Side-chain changes in a nanobody against a bacterial GNAT family acetyltransferase

The target is a bacterial GNAT family acetyltransferase: MIKELENFEINEVLDIWLKTNIKAHNFIDKNYWINNYELVKTKYIPNSKTLVYKEHNISKGFVSIMNDSFIGALFVLEDYQGKGIGKSLIDYCKNLYPKLELSVYKENTSAVAFYRKCGFKIEKEMQCEDIPNKEYLMKWIK

The starting nanobody, numbered sequentially like the target, is: QVQLQESGGGLVQPGGSLRLSCAASGTIGVIWSGGWYRQAPGKERELVASIFPDDRTRYAESVEGRFTISRDNVKNTLYLQMNSLKPEDTAMYYCRDRFFGSWGQGTQVTVSS

All structures and binding effects here are computational predictions, and none was measured experimentally.

The first variant combines p.Ser50Arg and p.Phe99Arg and is predicted to bind worse than the starting design, which remains the current lead. Ser50 in CDR2 hydrogen-bonds to the backbone of target Glu129, and Phe99 in CDR3 rests against target Tyr44 and Met66. The variant has no reliable docked structure, so either bulk at 50 or charge at 99 could be responsible.

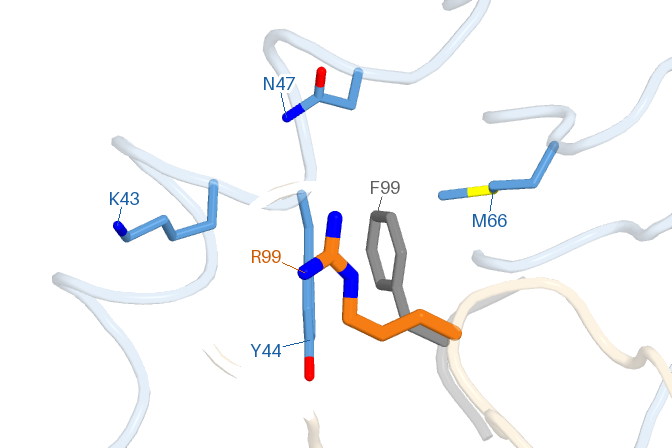
The p.Phe99Arg change overlaid on the earlier pose near target Tyr44 and Met66, with the old side chain gray, the new one orange and target residues blue. Each close-up shows one of several predicted models, with close polar atoms joined by dashes; only those that persist from model to model count as bonds in the text.

Versus the current lead, the variant with p.Phe99Tyr and p.Phe100Gly is probably the weaker binder. Its position on the target is uncertain. Tyrosine keeps a ring at 99, but glycine removes the one that lies against target Asn47 and Met66 and loosens CDR3, a plausible cost.

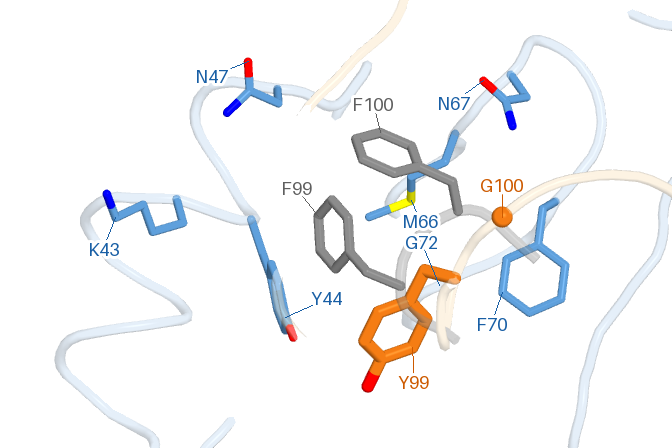
The p.Phe99Tyr and p.Phe100Gly changes overlaid on the earlier pose near target Tyr44, Asn47 and Met66.

In terms of predicted binding, p.Arg98His with p.Phe100Leu is a step backward, and no dependable pose emerges. Arg98 in CDR3 forms salt bridges with target Glu129, Asp130 and Glu135. Histidine, shorter and mostly neutral, is unlikely to replace them, though the smaller side chain at 100 may also contribute.

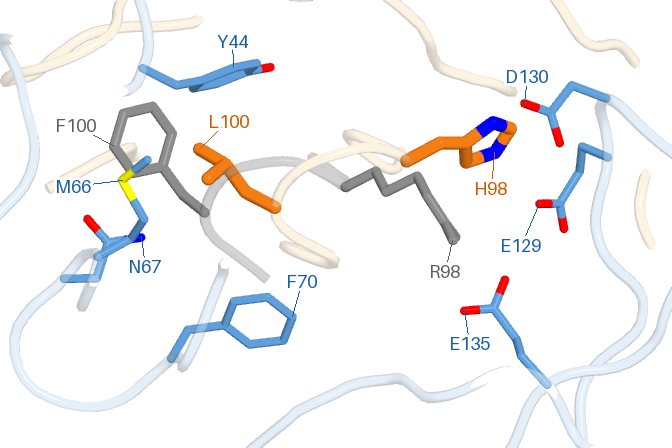
The p.Arg98His and p.Phe100Leu changes with target Met66, Glu129, Asp130 and Glu135.

The single change p.Arg96Ile gives a worse prediction than the current lead. Arg96, also in CDR3, hydrogen-bonds to target Ser103 and pairs with Glu129 and Glu135. Isoleucine can do neither, and the lack of a settled pose suggests that this acidic patch needs its positive partner.

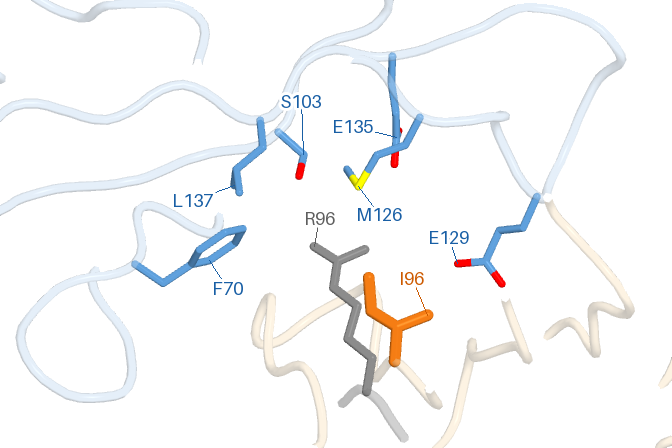
The p.Arg96Ile change with target Ser103, Glu129 and Glu135.

Against the current lead, p.Arg98Thr is expected to bind more weakly, again without a trustworthy placement. Here position 98 changes alone. Threonine is polar but lacks the reach and charge of arginine, which appear necessary to engage the target's clustered carboxylates.

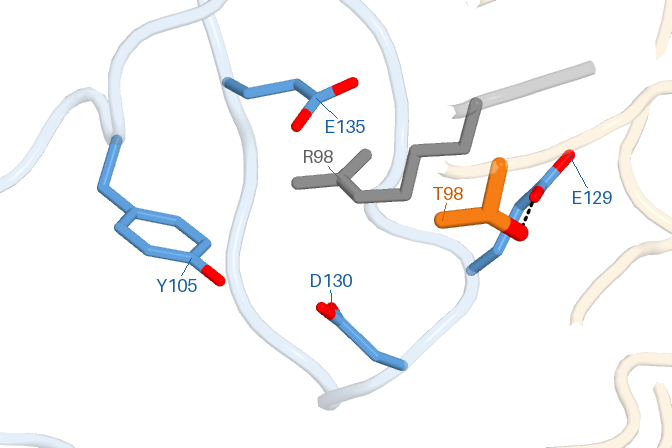
The p.Arg98Thr change with target Glu129, Asp130 and Glu135.

For modelled binding, p.Arg96Leu with p.Phe99Leu is a setback. The pair removes the charge facing target Glu129 and Glu135 and the ring against Tyr44 and Met66, and docking is unresolved. Losing Arg96 may suffice, as the isoleucine variant suggests, so little can be concluded about Leu99.

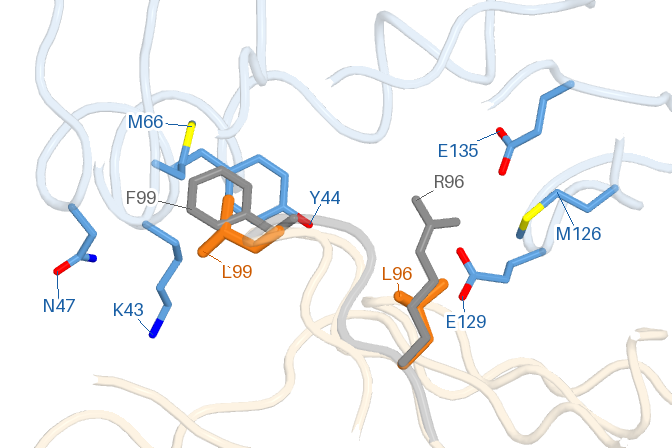
The p.Arg96Leu and p.Phe99Leu changes overlaid on the earlier pose near target Tyr44, Met66, Glu129 and Glu135.

The variant with p.Arg58Gln and p.Phe99Ile compares unfavorably with the current lead in the prediction. Arg58 in CDR2 hydrogen-bonds to the backbone of target Glu129, which the shorter glutamine may not reach, while isoleucine replaces a flat ring with a branched chain. Without a credible pose, neither explanation can be preferred.

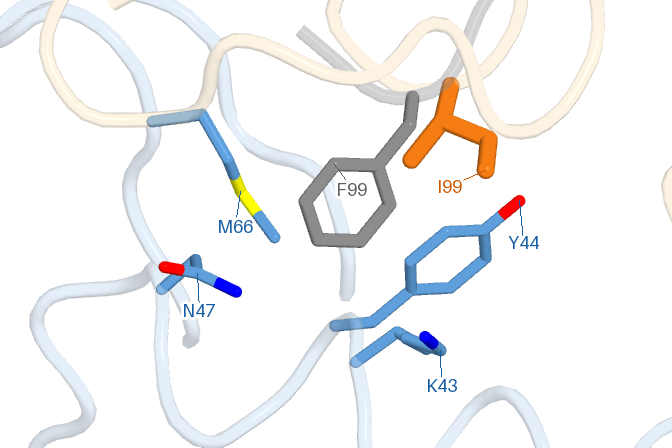
The p.Phe99Ile change overlaid on the earlier pose near target Tyr44 and Met66.

Versus the current lead, p.Ser102Asp is probably the poorer binder, and its binding mode is undefined. Ser102 in CDR3 hydrogen-bonds to target Asn67. Aspartate cannot donate a hydrogen bond as a hydroxyl does, and its charge may be unwelcome near target Glu101.

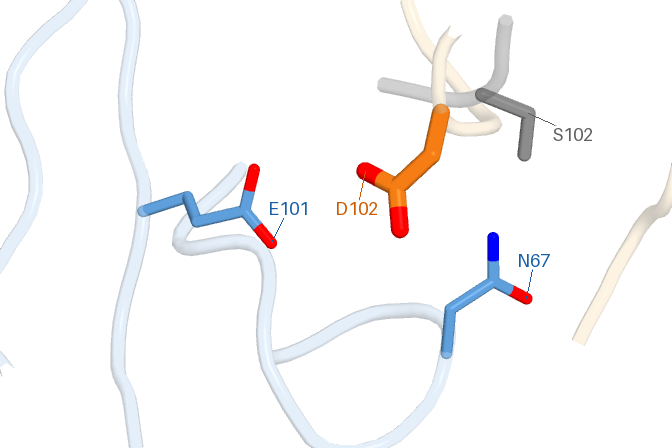
The p.Ser102Asp change overlaid on the earlier pose near target Asn67 and Glu101.

In terms of predicted binding, p.Trp32Asp with p.Phe99Trp is an improvement, and this variant becomes the current lead. Trp32 in CDR1 lay against target Lys43 and Tyr44; Asp32 forms a salt bridge with the lysine, hydrogen-bonds to the tyrosine and touches Leu39. Trp99 gives up target Met66 but keeps Tyr44 and extends along the helix to Asn36 and Leu39.

Binder Val30 also gains a backbone hydrogen bond to target Lys43, while binder Leu47 loses one to Gln127. Shrinking position 32 may make room for the larger ring at 99, but neither change is tested alone, so the credit belongs to the pair.

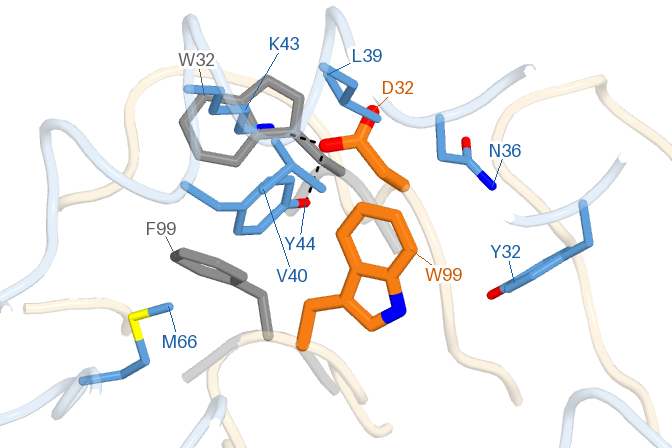
The p.Trp32Asp and p.Phe99Trp changes with target Asn36, Leu39, Lys43 and Tyr44.

The change p.Ile31Leu is computed to be worse than the new lead. Neither side chain at this CDR1 position holds a steady contact with the target. Yet binder Asp32 loses its hold on target Tyr44 and Pro53 leaves target Leu39, although Trp99 picks up target Trp17. Ile31 may therefore help shape the loop that presents Asp32.

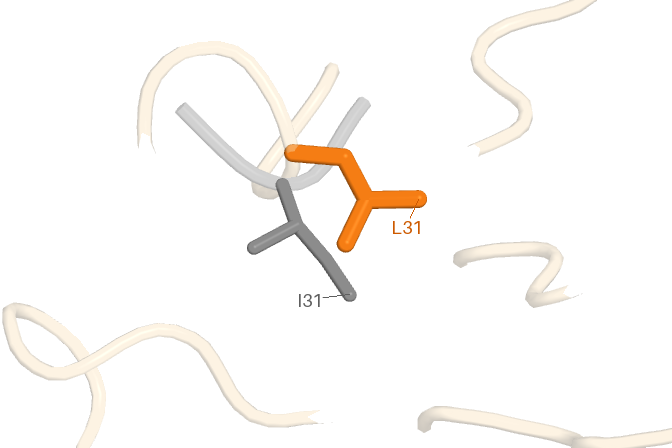
The p.Ile31Leu change, with no target residue near enough to draw.

Versus the current lead, p.Phe100Leu is likely the weaker binder. Phe100 lies against target Tyr44, Asn47 and Met66 and makes a backbone hydrogen bond to Asn67, whereas Leu100 only grazes Met66, Asn67 and Phe70. Binder Trp99 trades target Leu39 for Trp17, and Ile28 gains target Tyr44. Leucine seems to lack the reach or flat surface to fill this site.

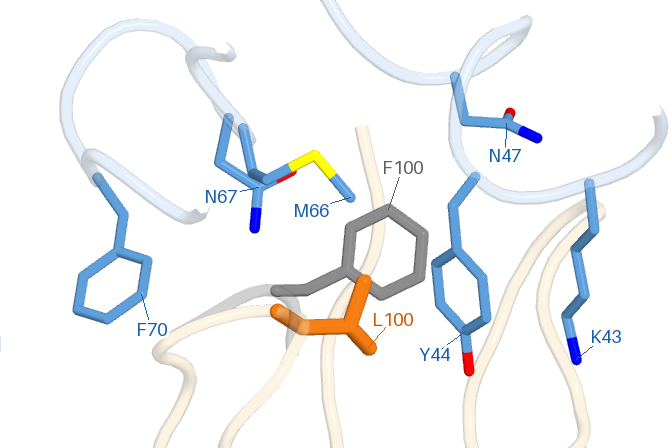
The p.Phe100Leu change with target Tyr44, Asn47, Met66, Asn67 and Phe70.

For predicted binding, p.Ile28Leu with p.Ser33Gly is a large step backward, leaving no convincing pose. In CDR1, Ile28 sits against target Lys43 and Asn47, while Ser33 only brushes target Tyr32. These modest contacts do not explain so large a loss; altered loop shape is one possibility.

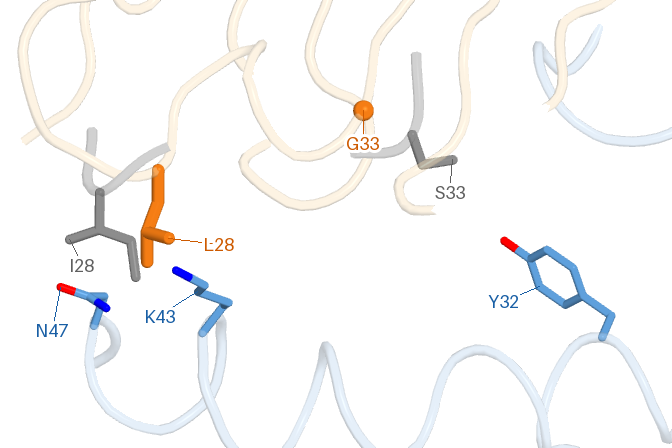
The p.Ile28Leu and p.Ser33Gly changes with target Tyr32, Lys43 and Asn47.

The variant with p.Arg96Tyr and p.Gly101Leu is predicted to be far worse than the current lead and cannot be placed reliably. Tyrosine removes the salt bridge to target Glu135, in keeping with the earlier losses at 96. Leucine may also crowd the spot where Gly101 in CDR3 skims target Phe70.

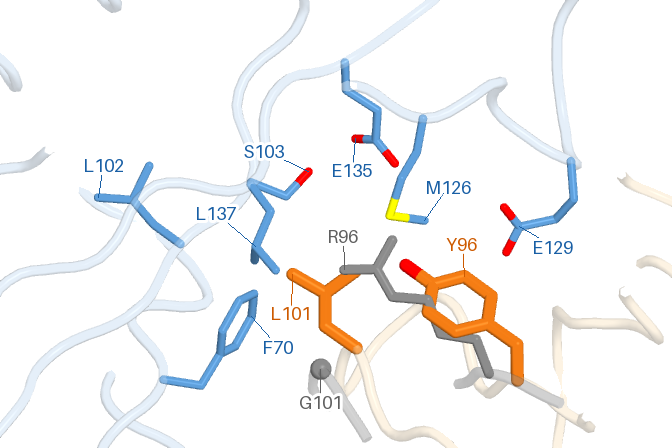
The p.Arg96Tyr and p.Gly101Leu changes with target Phe70, Ser103 and Glu135.

Against the current lead, the variant with p.Gly29Leu and p.Asp32Met is probably a much weaker binder, with no well-defined complex. Methionine cannot reproduce the polar bonds from Asp32 to target Lys43 and Tyr44. Gly29 has no steady target contact, but replacing it could also restrict the CDR1 backbone.

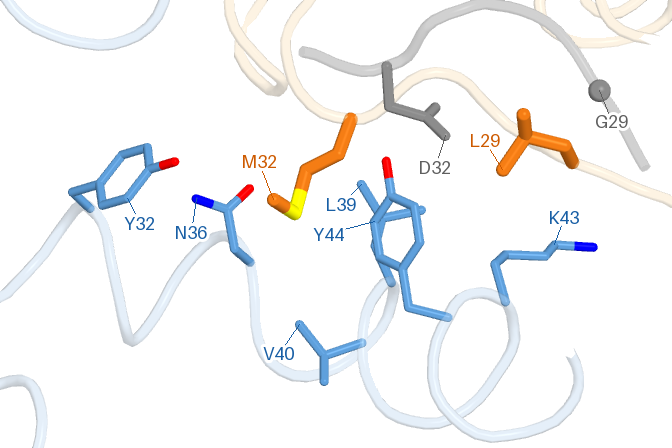
The p.Gly29Leu and p.Asp32Met changes with target Leu39, Lys43 and Tyr44.

In terms of modelled binding, p.Phe100Arg is a gain, and it is carried forward. Arg100 loses the contact with target Asn47 but, unlike leucine, preserves the packing on Tyr44 and Met66 and the backbone hydrogen bond to Asn67. Its long chain and flat guanidinium group apparently substitute for the ring. The contacts do not explain why it does better.

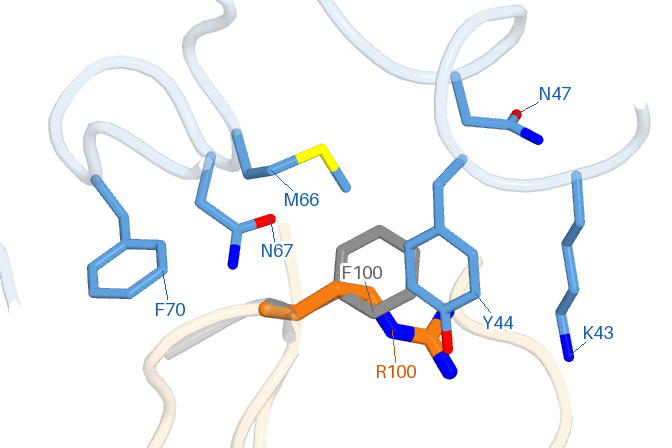
The p.Phe100Arg change with target Tyr44, Asn47, Met66 and Asn67.

The variant with p.Ser50Gly and p.Phe52Leu is predicted to be better and takes over as the current lead. Gly50 gives up the serine's hydrogen bond to target Glu129, and Leu52 keeps Asp130 but releases Glu129. Binder Tyr37 now hydrogen-bonds to the Glu129 backbone, and Arg58 to the backbones of target Cys128 and Ile131, while Trp99 loses a hydrogen bond to target Tyr32. Together, the smaller CDR2 side chains may let this target loop settle closer.

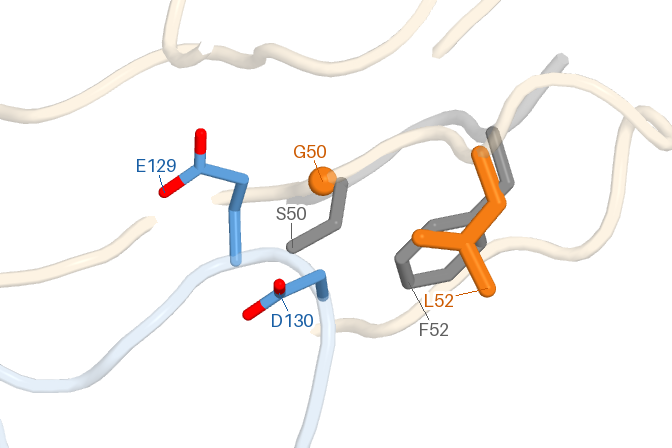
The p.Ser50Gly and p.Phe52Leu changes with target Glu129 and Asp130.

Versus the current lead, p.Ser33Val is probably the stronger binder, and it is kept. Ser33 lightly touches target Glu129 and Asp130, and Val33 is similarly marginal at Tyr32 and Asp130. Binder Arg98 gains contact with target Cys128, while Tyr37 loses its bond to the Glu129 backbone. Branched valine may steady CDR1, but the contacts offer no clear explanation.

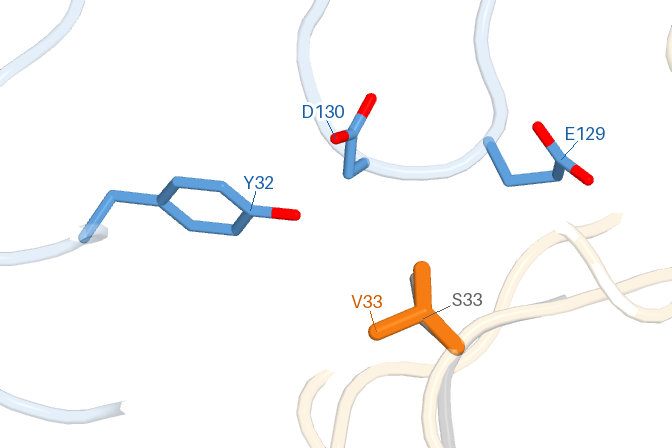
The p.Ser33Val change with target Tyr32, Glu129 and Asp130.

This variant is the best overall, with a confidently modelled interface and far better predicted binding than the starting design. It carries p.Trp32Asp, p.Ser33Val, p.Ser50Gly, p.Phe52Leu, p.Phe99Trp and p.Phe100Arg.

Its sequence is: QVQLQESGGGLVQPGGSLRLSCAASGTIGVIDVGGWYRQAPGKERELVAGILPDDRTRYAESVEGRFTISRDNVKNTLYLQMNSLKPEDTAMYYCRDRWRGSWGQGTQVTVSS

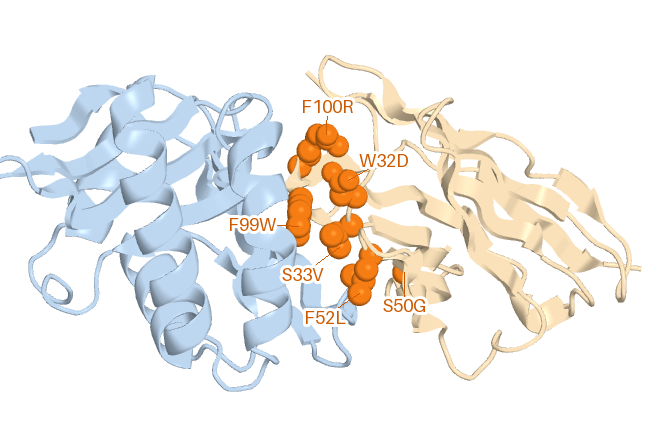
The final complex, with the target pale blue, the binder pale orange and side chains that differ from the start as orange spheres.

The predictions favor a binder that meets the target's acidic Glu129, Asp130 and Glu135 with long, positive side chains, supplied by Arg96 and Arg98. Along the neighboring target backbone, they favor hydrogen bonds from Arg58 and Tyr37, with the smaller Gly50 and Leu52 as a pair. At the target helix bearing Leu39, Lys43 and Tyr44, the preferred combination is a short acid at binder position 32 and a broad aromatic ring at 99. Position 100 suits a side chain that spans target Tyr44 and Met66, with arginine preferred even near the like charge of Lys43. Ser102 provides a neutral hydrogen-bonding partner for target Asn67, and valine is favored over serine at binder position 33.

The predictions disfavor removing either charge at binder positions 96 and 98, leucine at 100 and aspartate at 102. They also advise caution in CDR1, where even exchanging Ile31 for its isomer, away from any steady target contact, weakens the computed binding.